# Reading a nanobody interface, one mutant at a time

The starting design is a 116-residue nanobody modelled against a patch of strands and loops on an Actinomycetes enzyme of the catechol 2,3-dioxygenase-like lactoylglutathione lyase family.

Target: MAVDLNHTIVQSRNKRASAEFLGGILGLPVGKDWGPFTPLETSNGVTLDYMEATSIQPNHYCFIVSEPEFDAIFARIQEAGLEFWADPGHHTSGEINHLYGGRGVYFDDPDGHNMEVITAPYA

Starting design: QLQLVESGGGLVQAGGSMRLSCAASGSISGYIEGWHRQAPGKQRELVAAIFLESPWYDDSVKGRFTISRDNTKNTVYLQMNSLKVEDTAVYYCARLRYKTLEPAYWGQGTQVTVSS

Computed backbone of the complex, before any changes:
Amino acid sequence: MAVDLNHTIVQSRNKRASAEFLGGILGLPVGKDWGPFTPLETSNGVTLDYMEATSIQPNHYCFIVSEPEFDAIFARIQEAGLEFWADPGHHTSGEINHLYGGRGVYFDDPDGHNMEVITAPYA
Amino acid sequence: QLQLVESGGGLVQAGGSMRLSCAASGSISGYIEGWHRQAPGKQRELVAAIFLESPWYDDSVKGRFTISRDNTKNTVYLQMNSLKVEDTAVYYCARLRYKTLEPAYWGQGTQVTVSS
Repeated sequence: MAVDLNHTIVQSRNKRASAEFLGGILGLPVGKDWGPFTPLETSNGVTLDYMEATSIQPNHYCFIVSEPEFDAIFARIQEAGLEFWADPGHHTSGEINHLYGGRGVYFDDPDGHNMEVITAPYA
Repeated sequence: QLQLVESGGGLVQAGGSMRLSCAASGSISGYIEGWHRQAPGKQRELVAAIFLESPWYDDSVKGRFTISRDNTKNTVYLQMNSLKVEDTAVYYCARLRYKTLEPAYWGQGTQVTVSS
């Protein structure tokens, strides 16, 4: 039996720009607009469907990746000059964490959403 | 069972304005609602859609048409300004399928006739 998330909607001030920001960091292609949405598809087929909104509730999104993919993503975070943190409270700037035997990092997208990339699931 | 009832169509001179209404029998929150039109001898085409506060418009109507909604009345509106003879069509309100934007349900339509 499997119950898989198929898609979720992400609020943004500029749907194309925000999808391209995250897609550029994660190494994922941004899809063609359809109706009011710009889709960003993750590797397991789940899409983040970006819509434009004037009032944005900041949310949290976490992506689990392999160790080599983390290396590539983290390099892109650094190359982009993004501020990053080891923790969601932004107390440990310029560091990553090693929770649960993996690696983890936080950064913000242009709309204030808190993004997280990890290599090991939390227990 | 969902019902969609269009109103507001009629005859209008080119350059004029008209507002169409679509009353839904149930909630419109969380669904994509849209307006299609079919001119004589043409295929039905999607001209506007809305999800929450986020609209989409076909290029042929962008800047002239505005789609909006009122959740308290479960009603979707199409404000049509600067009307052209080419806008003459039967206009259909529809609930649209996610991703494909195909109509899952639509009403009987309302005729809009733009005279020169």

Numbering runs sequentially along each chain, without an antibody scheme. In the binder's CDR2, F51 rests against target I9, F37 and M51, while L52 and S54 also meet target M51. Binder E53 hydrogen bonds to target T54, and binder W56 covers target G35 and P36. From CDR3, Y98 lies among target H7, W34 and F37 and hydrogen bonds to target D49. Binder K99 and L101, with I32 from CDR1, gather around target W34.

All structures and all effects of substitutions here come from computational prediction, not measurement. Each mutant is built on the running best, initially the starting design.

## 1. L52T and E53M

Binder L52 leans on target M51, while E53 touches target A53 and hydrogen bonds to target T54, including its backbone. In the modelled complex, this mutant binds far less favorably than the running best.

No reliable pose emerges. Methionine cannot reproduce glutamate's hydrogen bonds, a plausible cost, though either substitution could be responsible.

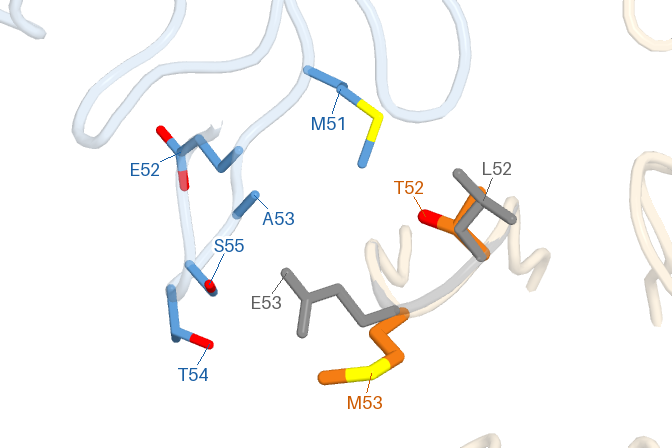
L52T and E53M laid onto the earlier pose, with old side chains gray, new ones orange and target M51, A53 and T54 among the blue residues. These views use one predicted model apiece and draw its polar contacts as dashes; the description keeps to bonds found in a majority of the models.

## 2. L52R and E53L

Arginine now replaces the leucine beside target M51, and leucine replaces the glutamate bonded to target T54. The mutant is expected to fall short of the running best.

Its placement is uncertain. Both mutants so far remove the binder's E53 carboxylate, which suggests that this group matters without isolating its effect.

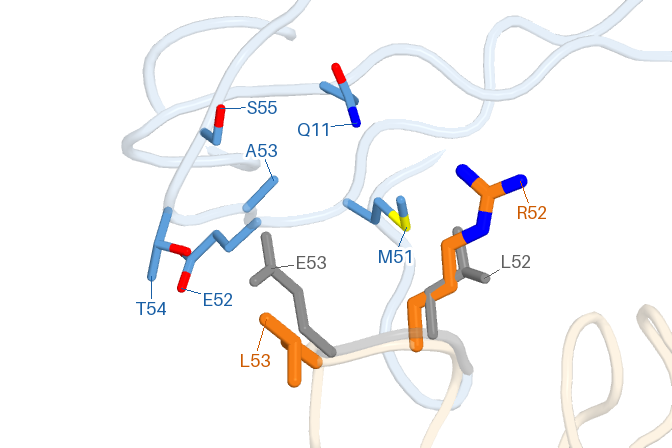
L52R and E53L near target Q11, M51, A53 and T54.

## 3. L101I

Binder L101, in CDR3, sits against target W34. What isoleucine produces here is weaker predicted binding.

The model settles on no dependable arrangement. Isoleucine is as large as leucine but branches closer to the backbone, so shape may matter beside the target's indole ring.

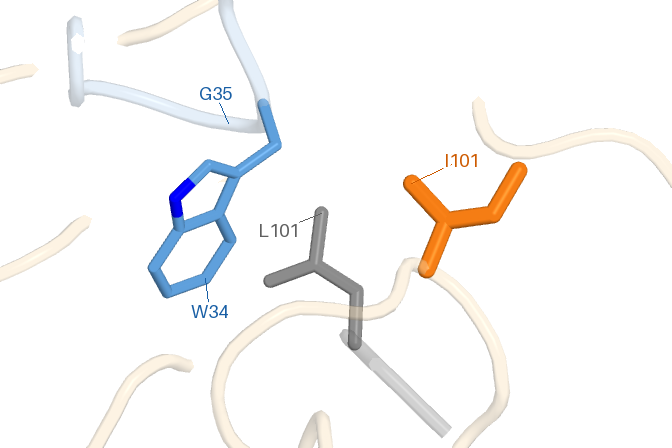
L101I beside target W34 and G35.

## 4. P55T

Binder P55, in CDR2, only grazes target P36. The sequence containing P55T is predicted to bind more tightly and becomes the running best.

T55 itself merely brushes target K15, G35 and P36, but its surroundings change. Binder S54 gains a backbone-to-backbone hydrogen bond with target E52, binder I32 reaches target F37, and binder F51 meets target P36 as W56 loses it. Removing proline's constraint probably lets the loop settle closer to the target strand.

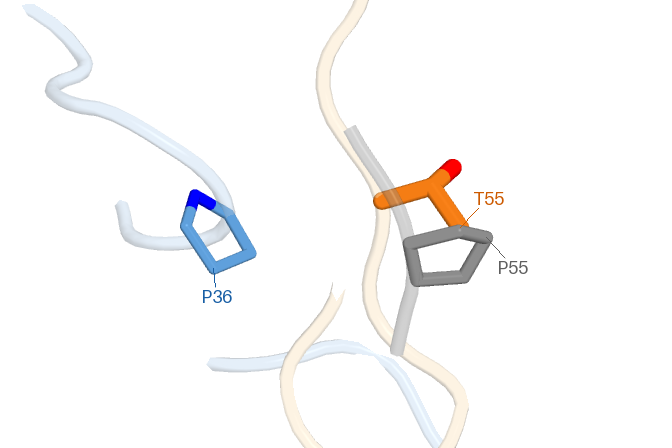
P55T beside target P36.

## 5. Y98K

Binder Y98 contacts target H7, W34, F37 and D49, hydrogen bonding to the last. In the computed complex, the lysine mutant binds far less favorably than the running best.

No trustworthy pose results. Lysine could in principle pair with the aspartate, but charge apparently cannot replace a ring nestled among other rings.

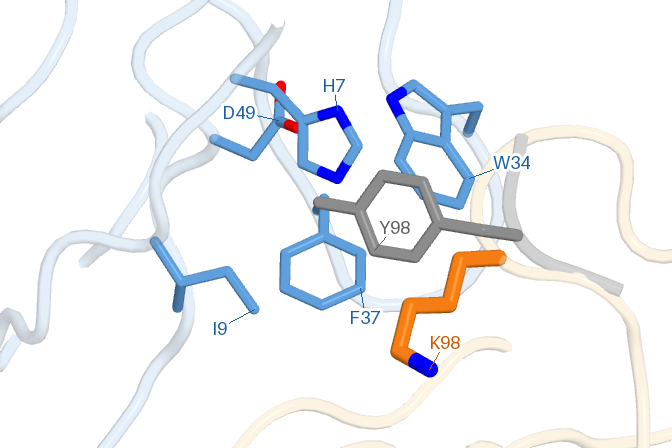
Y98K laid onto the earlier pose, among target H7, I9, W34, F37 and D49.

## 6. S54N

Binder S54 fits against target P36, M51 and E52, hydrogen bonding to the backbones of P36 and E52. Given S54N, the mutant is expected to fall far short of the running best.

Its contacts cannot be assigned reliably. Asparagine can also form hydrogen bonds, so its greater size is the likelier problem.

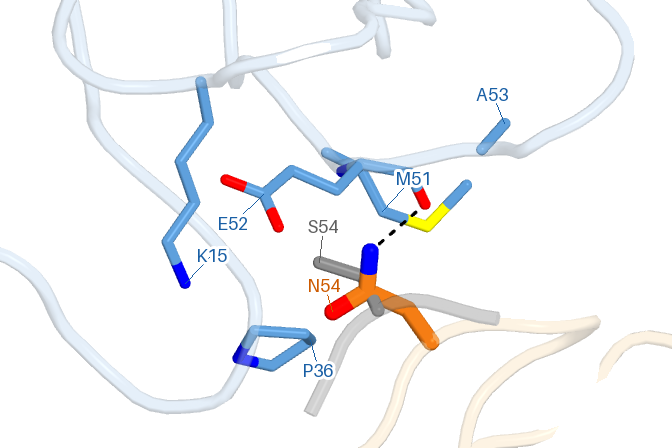
S54N near target K15, P36, M51 and E52.

## 7. F51I and S54G

Binder F51 spans target I9, P36, F37 and M51, and S54 bonds to the nearby target backbone. Shrinking both produces weaker predicted binding.

I51 keeps only target F37, G54 makes just glancing contact, and binder I32 loses target F37. Reduced hydrophobic coverage is a likely cause, although this mutant cannot separate the substitutions.

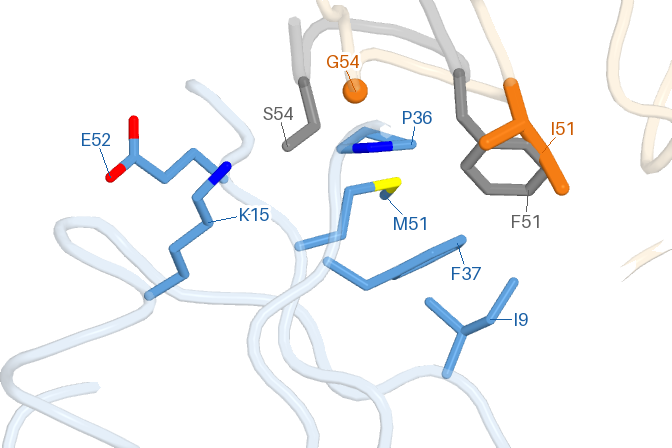
F51I and S54G with target I9, P36, F37, M51 and E52.

## 8. F51W and S54Y

Here the same positions grow: F51 on the target's hydrophobic patch, and S54 beside target P36 and E52. This sequence is predicted to bind far more loosely.

The model finds no convincing placement. Crowding is a reasonable inference, since even asparagine is poorly tolerated at position 54, but tryptophan's own effect remains unknown.

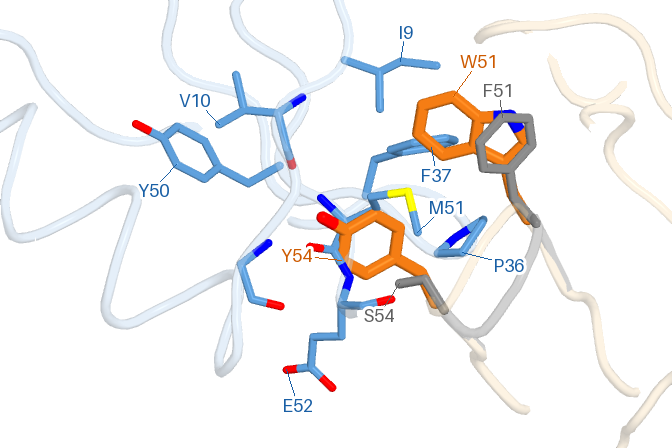
F51W and S54Y laid onto the earlier pose, near target I9, P36, F37, M51 and E52.

## 9. L52D

Binder L52, which touches target M51, now changes alone. In the modelled complex, the aspartate mutant binds more favorably, so the running best now carries L52D and P55T.

D52 still touches target M51, and the contacts do not explain the gain. A short, charged side chain may suit the loop's conformation or its exposure to water.

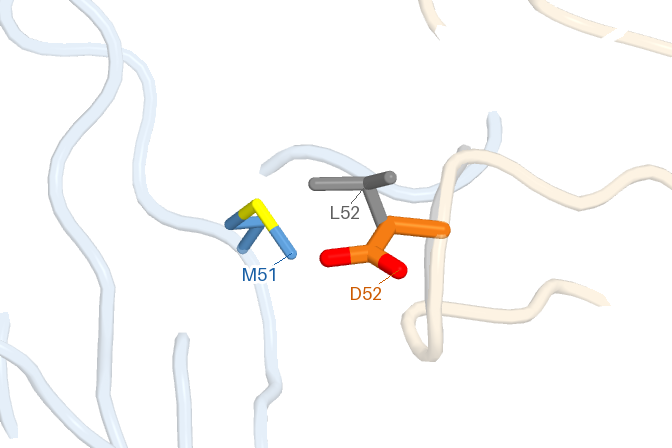
L52D beside target M51.

## 10. S54F and W56S

Binder S54 bonds to the backbones of target P36 and E52, while W56 rests on target G35. With both substitutions, the mutant is expected to trail the running best by a wide margin.

No pose is well supported. Phenylalanine may crowd position 54 while serine leaves the target loop uncovered, and either could contribute.

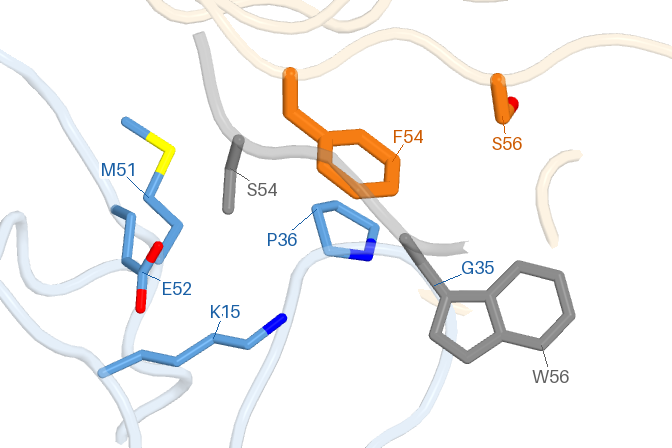
S54F and W56S near target G35, P36, M51 and E52.

## 11. S54K and Y98I

Binder S54 adjoins target M51 and E52, and Y98 contacts target H7, I9, W34, F37 and D49. Together, the substitutions produce much weaker predicted binding.

The binding geometry is unresolved. The result fits earlier evidence that position 54 has little room and that position 98 benefits from tyrosine's ring and hydroxyl.

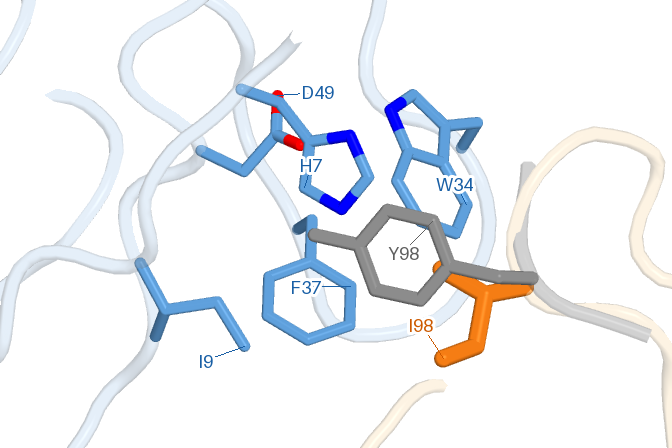
Y98I laid onto the earlier pose, among target H7, I9, W34, F37 and D49.

## 12. L101Y

Binder L101 lies along target W34 and G35. The sequence containing L101Y is predicted to bind far more loosely.

Yet Y101 keeps those contacts and adds a hydrogen bond to the target G35 backbone. Binder K99 also gains contact with target H7, a hydrogen bond to target T47 and a salt bridge with target D49. These gains do not explain the outcome, a reminder that extra contacts need not improve a design.

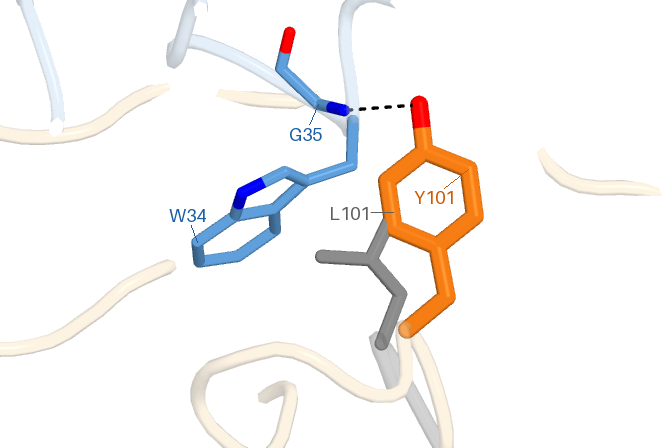
L101Y beside target W34 and G35.

## 13. T55P

Binder T55 lightly brushes target K15 and P36, and this substitution restores the starting proline. In the computed complex, the mutant binds less favorably than the running best, so T55 stays.

Proline makes the same faint contacts, but binder I32 loses target F37. This supports an indirect effect through loop shape, now seen with either leucine or aspartate at position 52.

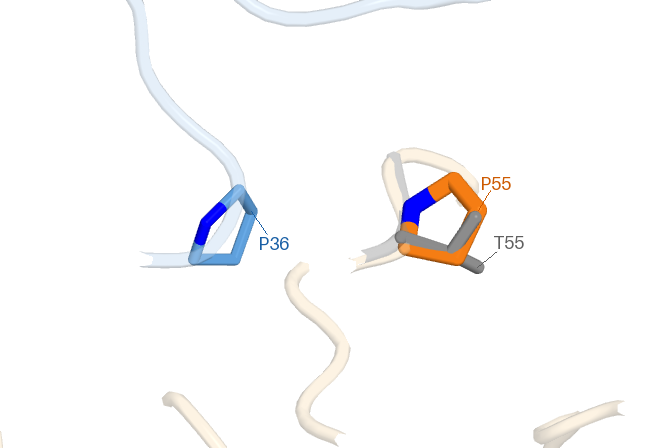
T55P beside target P36.

## 14. E53D and P103N

Binder E53 touches target A53 and hydrogen bonds to target T54, whereas P103, in CDR3, has no consistent target contact. This mutant is expected to fall far below the running best.

It cannot be placed with confidence. Aspartate keeps the charge but may be too short for the same bonds, and losing proline could separately disturb CDR3.

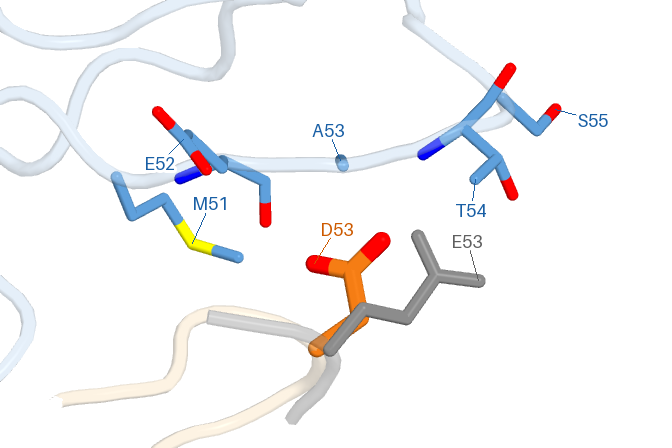
E53D laid onto the earlier pose, near target A53, T54 and S55.

## 15. S54G and R97K

Binder S54 bonds to the target backbone at P36 and E52, while R97, in CDR3, has no lasting target partner. The pair produces essentially unaltered predicted binding, and neither substitution is carried forward.

G54 only skims the target, and K97 stays uninvolved. Binder I32 loses target F37, and binder F51 loses target P36. Serine thus seems dispensable, which points toward F51I as the likelier cost in mutant 7.

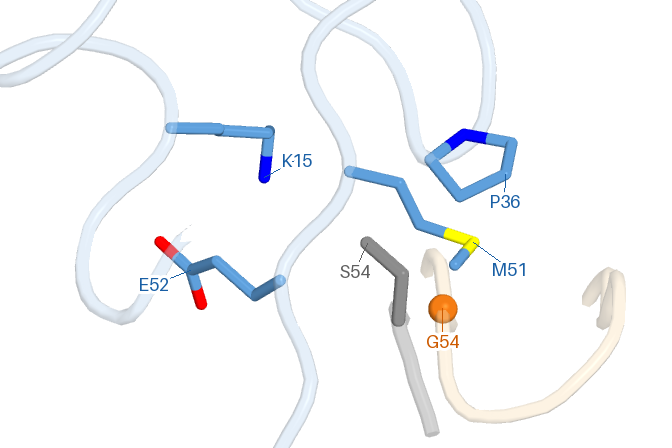
S54G near target K15, P36, M51 and E52.

## 16. E33M and S54A

Binder E33, in CDR1, makes no regular target contact, while S54 touches target M51 and E52 and bonds to the target backbone. The sequence containing both substitutions is predicted to bind more tightly and becomes the running best.

A54 nestles against target P36 and M51 without serine's hydrogen bonds, and M33 remains out of steady contact. Binder W56 regains target P36 as F51 loses it, and binder I32 loses target F37. A methyl group may suit this small nonpolar space, or M33 may help from within the binder, so neither substitution can take sole credit.

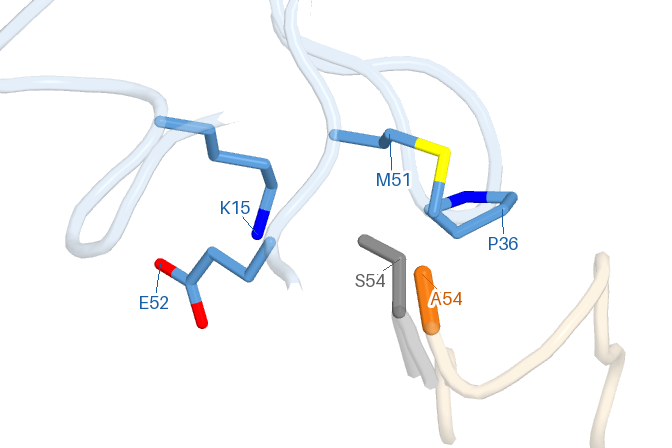
S54A near target K15, P36, M51 and E52.

## 17. L101W

Binder L101 rests against target W34. In the modelled complex, the tryptophan mutant binds far less favorably than the running best.

No clear pose emerges. With isoleucine and tyrosine also disfavored, this position seems to depend on both the size and the shape of leucine.

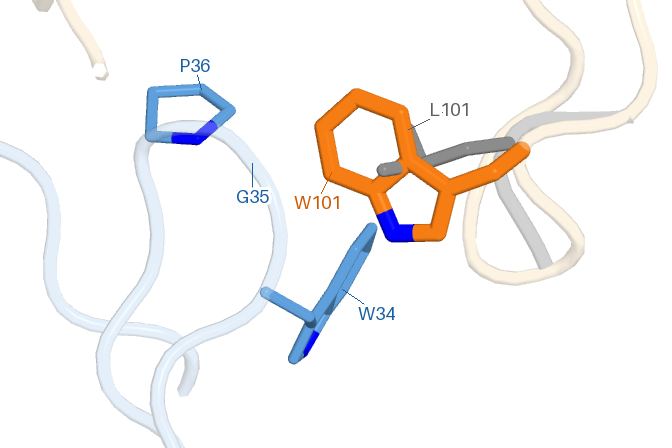
L101W near target W34, G35 and P36.

## What this target wants

The best design overall is mutant 16, carrying E33M, L52D, S54A and P55T. It is predicted to bind far better than the start, with moderate confidence in the modelled interface.

Final design: QLQLVESGGGLVQAGGSMRLSCAASGSISGYIMGWHRQAPGKQRELVAAIFDEATWYDDSVKGRFTISRDNTKNTVYLQMNSLKVEDTAVYYCARLRYKTLEPAYWGQGTQVTVSS

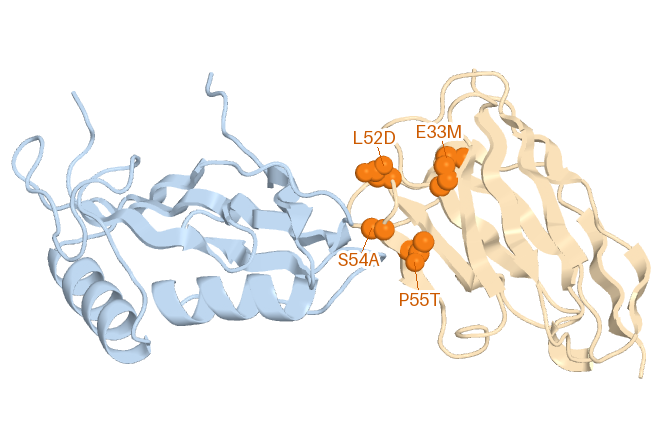
The whole final complex, with the target pale blue, the binder pale orange and side chains that differ from the start as orange spheres.

The predictions favor an aromatic core: binder F51 over target I9, F37 and M51, and binder Y98 among target H7, I9, W34 and F37, hydrogen bonded to target D49. They favor leucine at 101 against target W34, which binder I32 and K99 also contact, though those are never varied. Binder E53, bonded to target T54, and W56, over target G35 and P36, look worth keeping, but like F51 they are changed only in paired substitutions.

Elsewhere in CDR2, the predictions favor aspartate over leucine at 52, threonine over proline at 55, and a very small residue at 54, with alanine alongside M33 faring best. They argue against anything larger than serine at 54, aromatic residues or isoleucine at 101, and giving up the tyrosine at 98.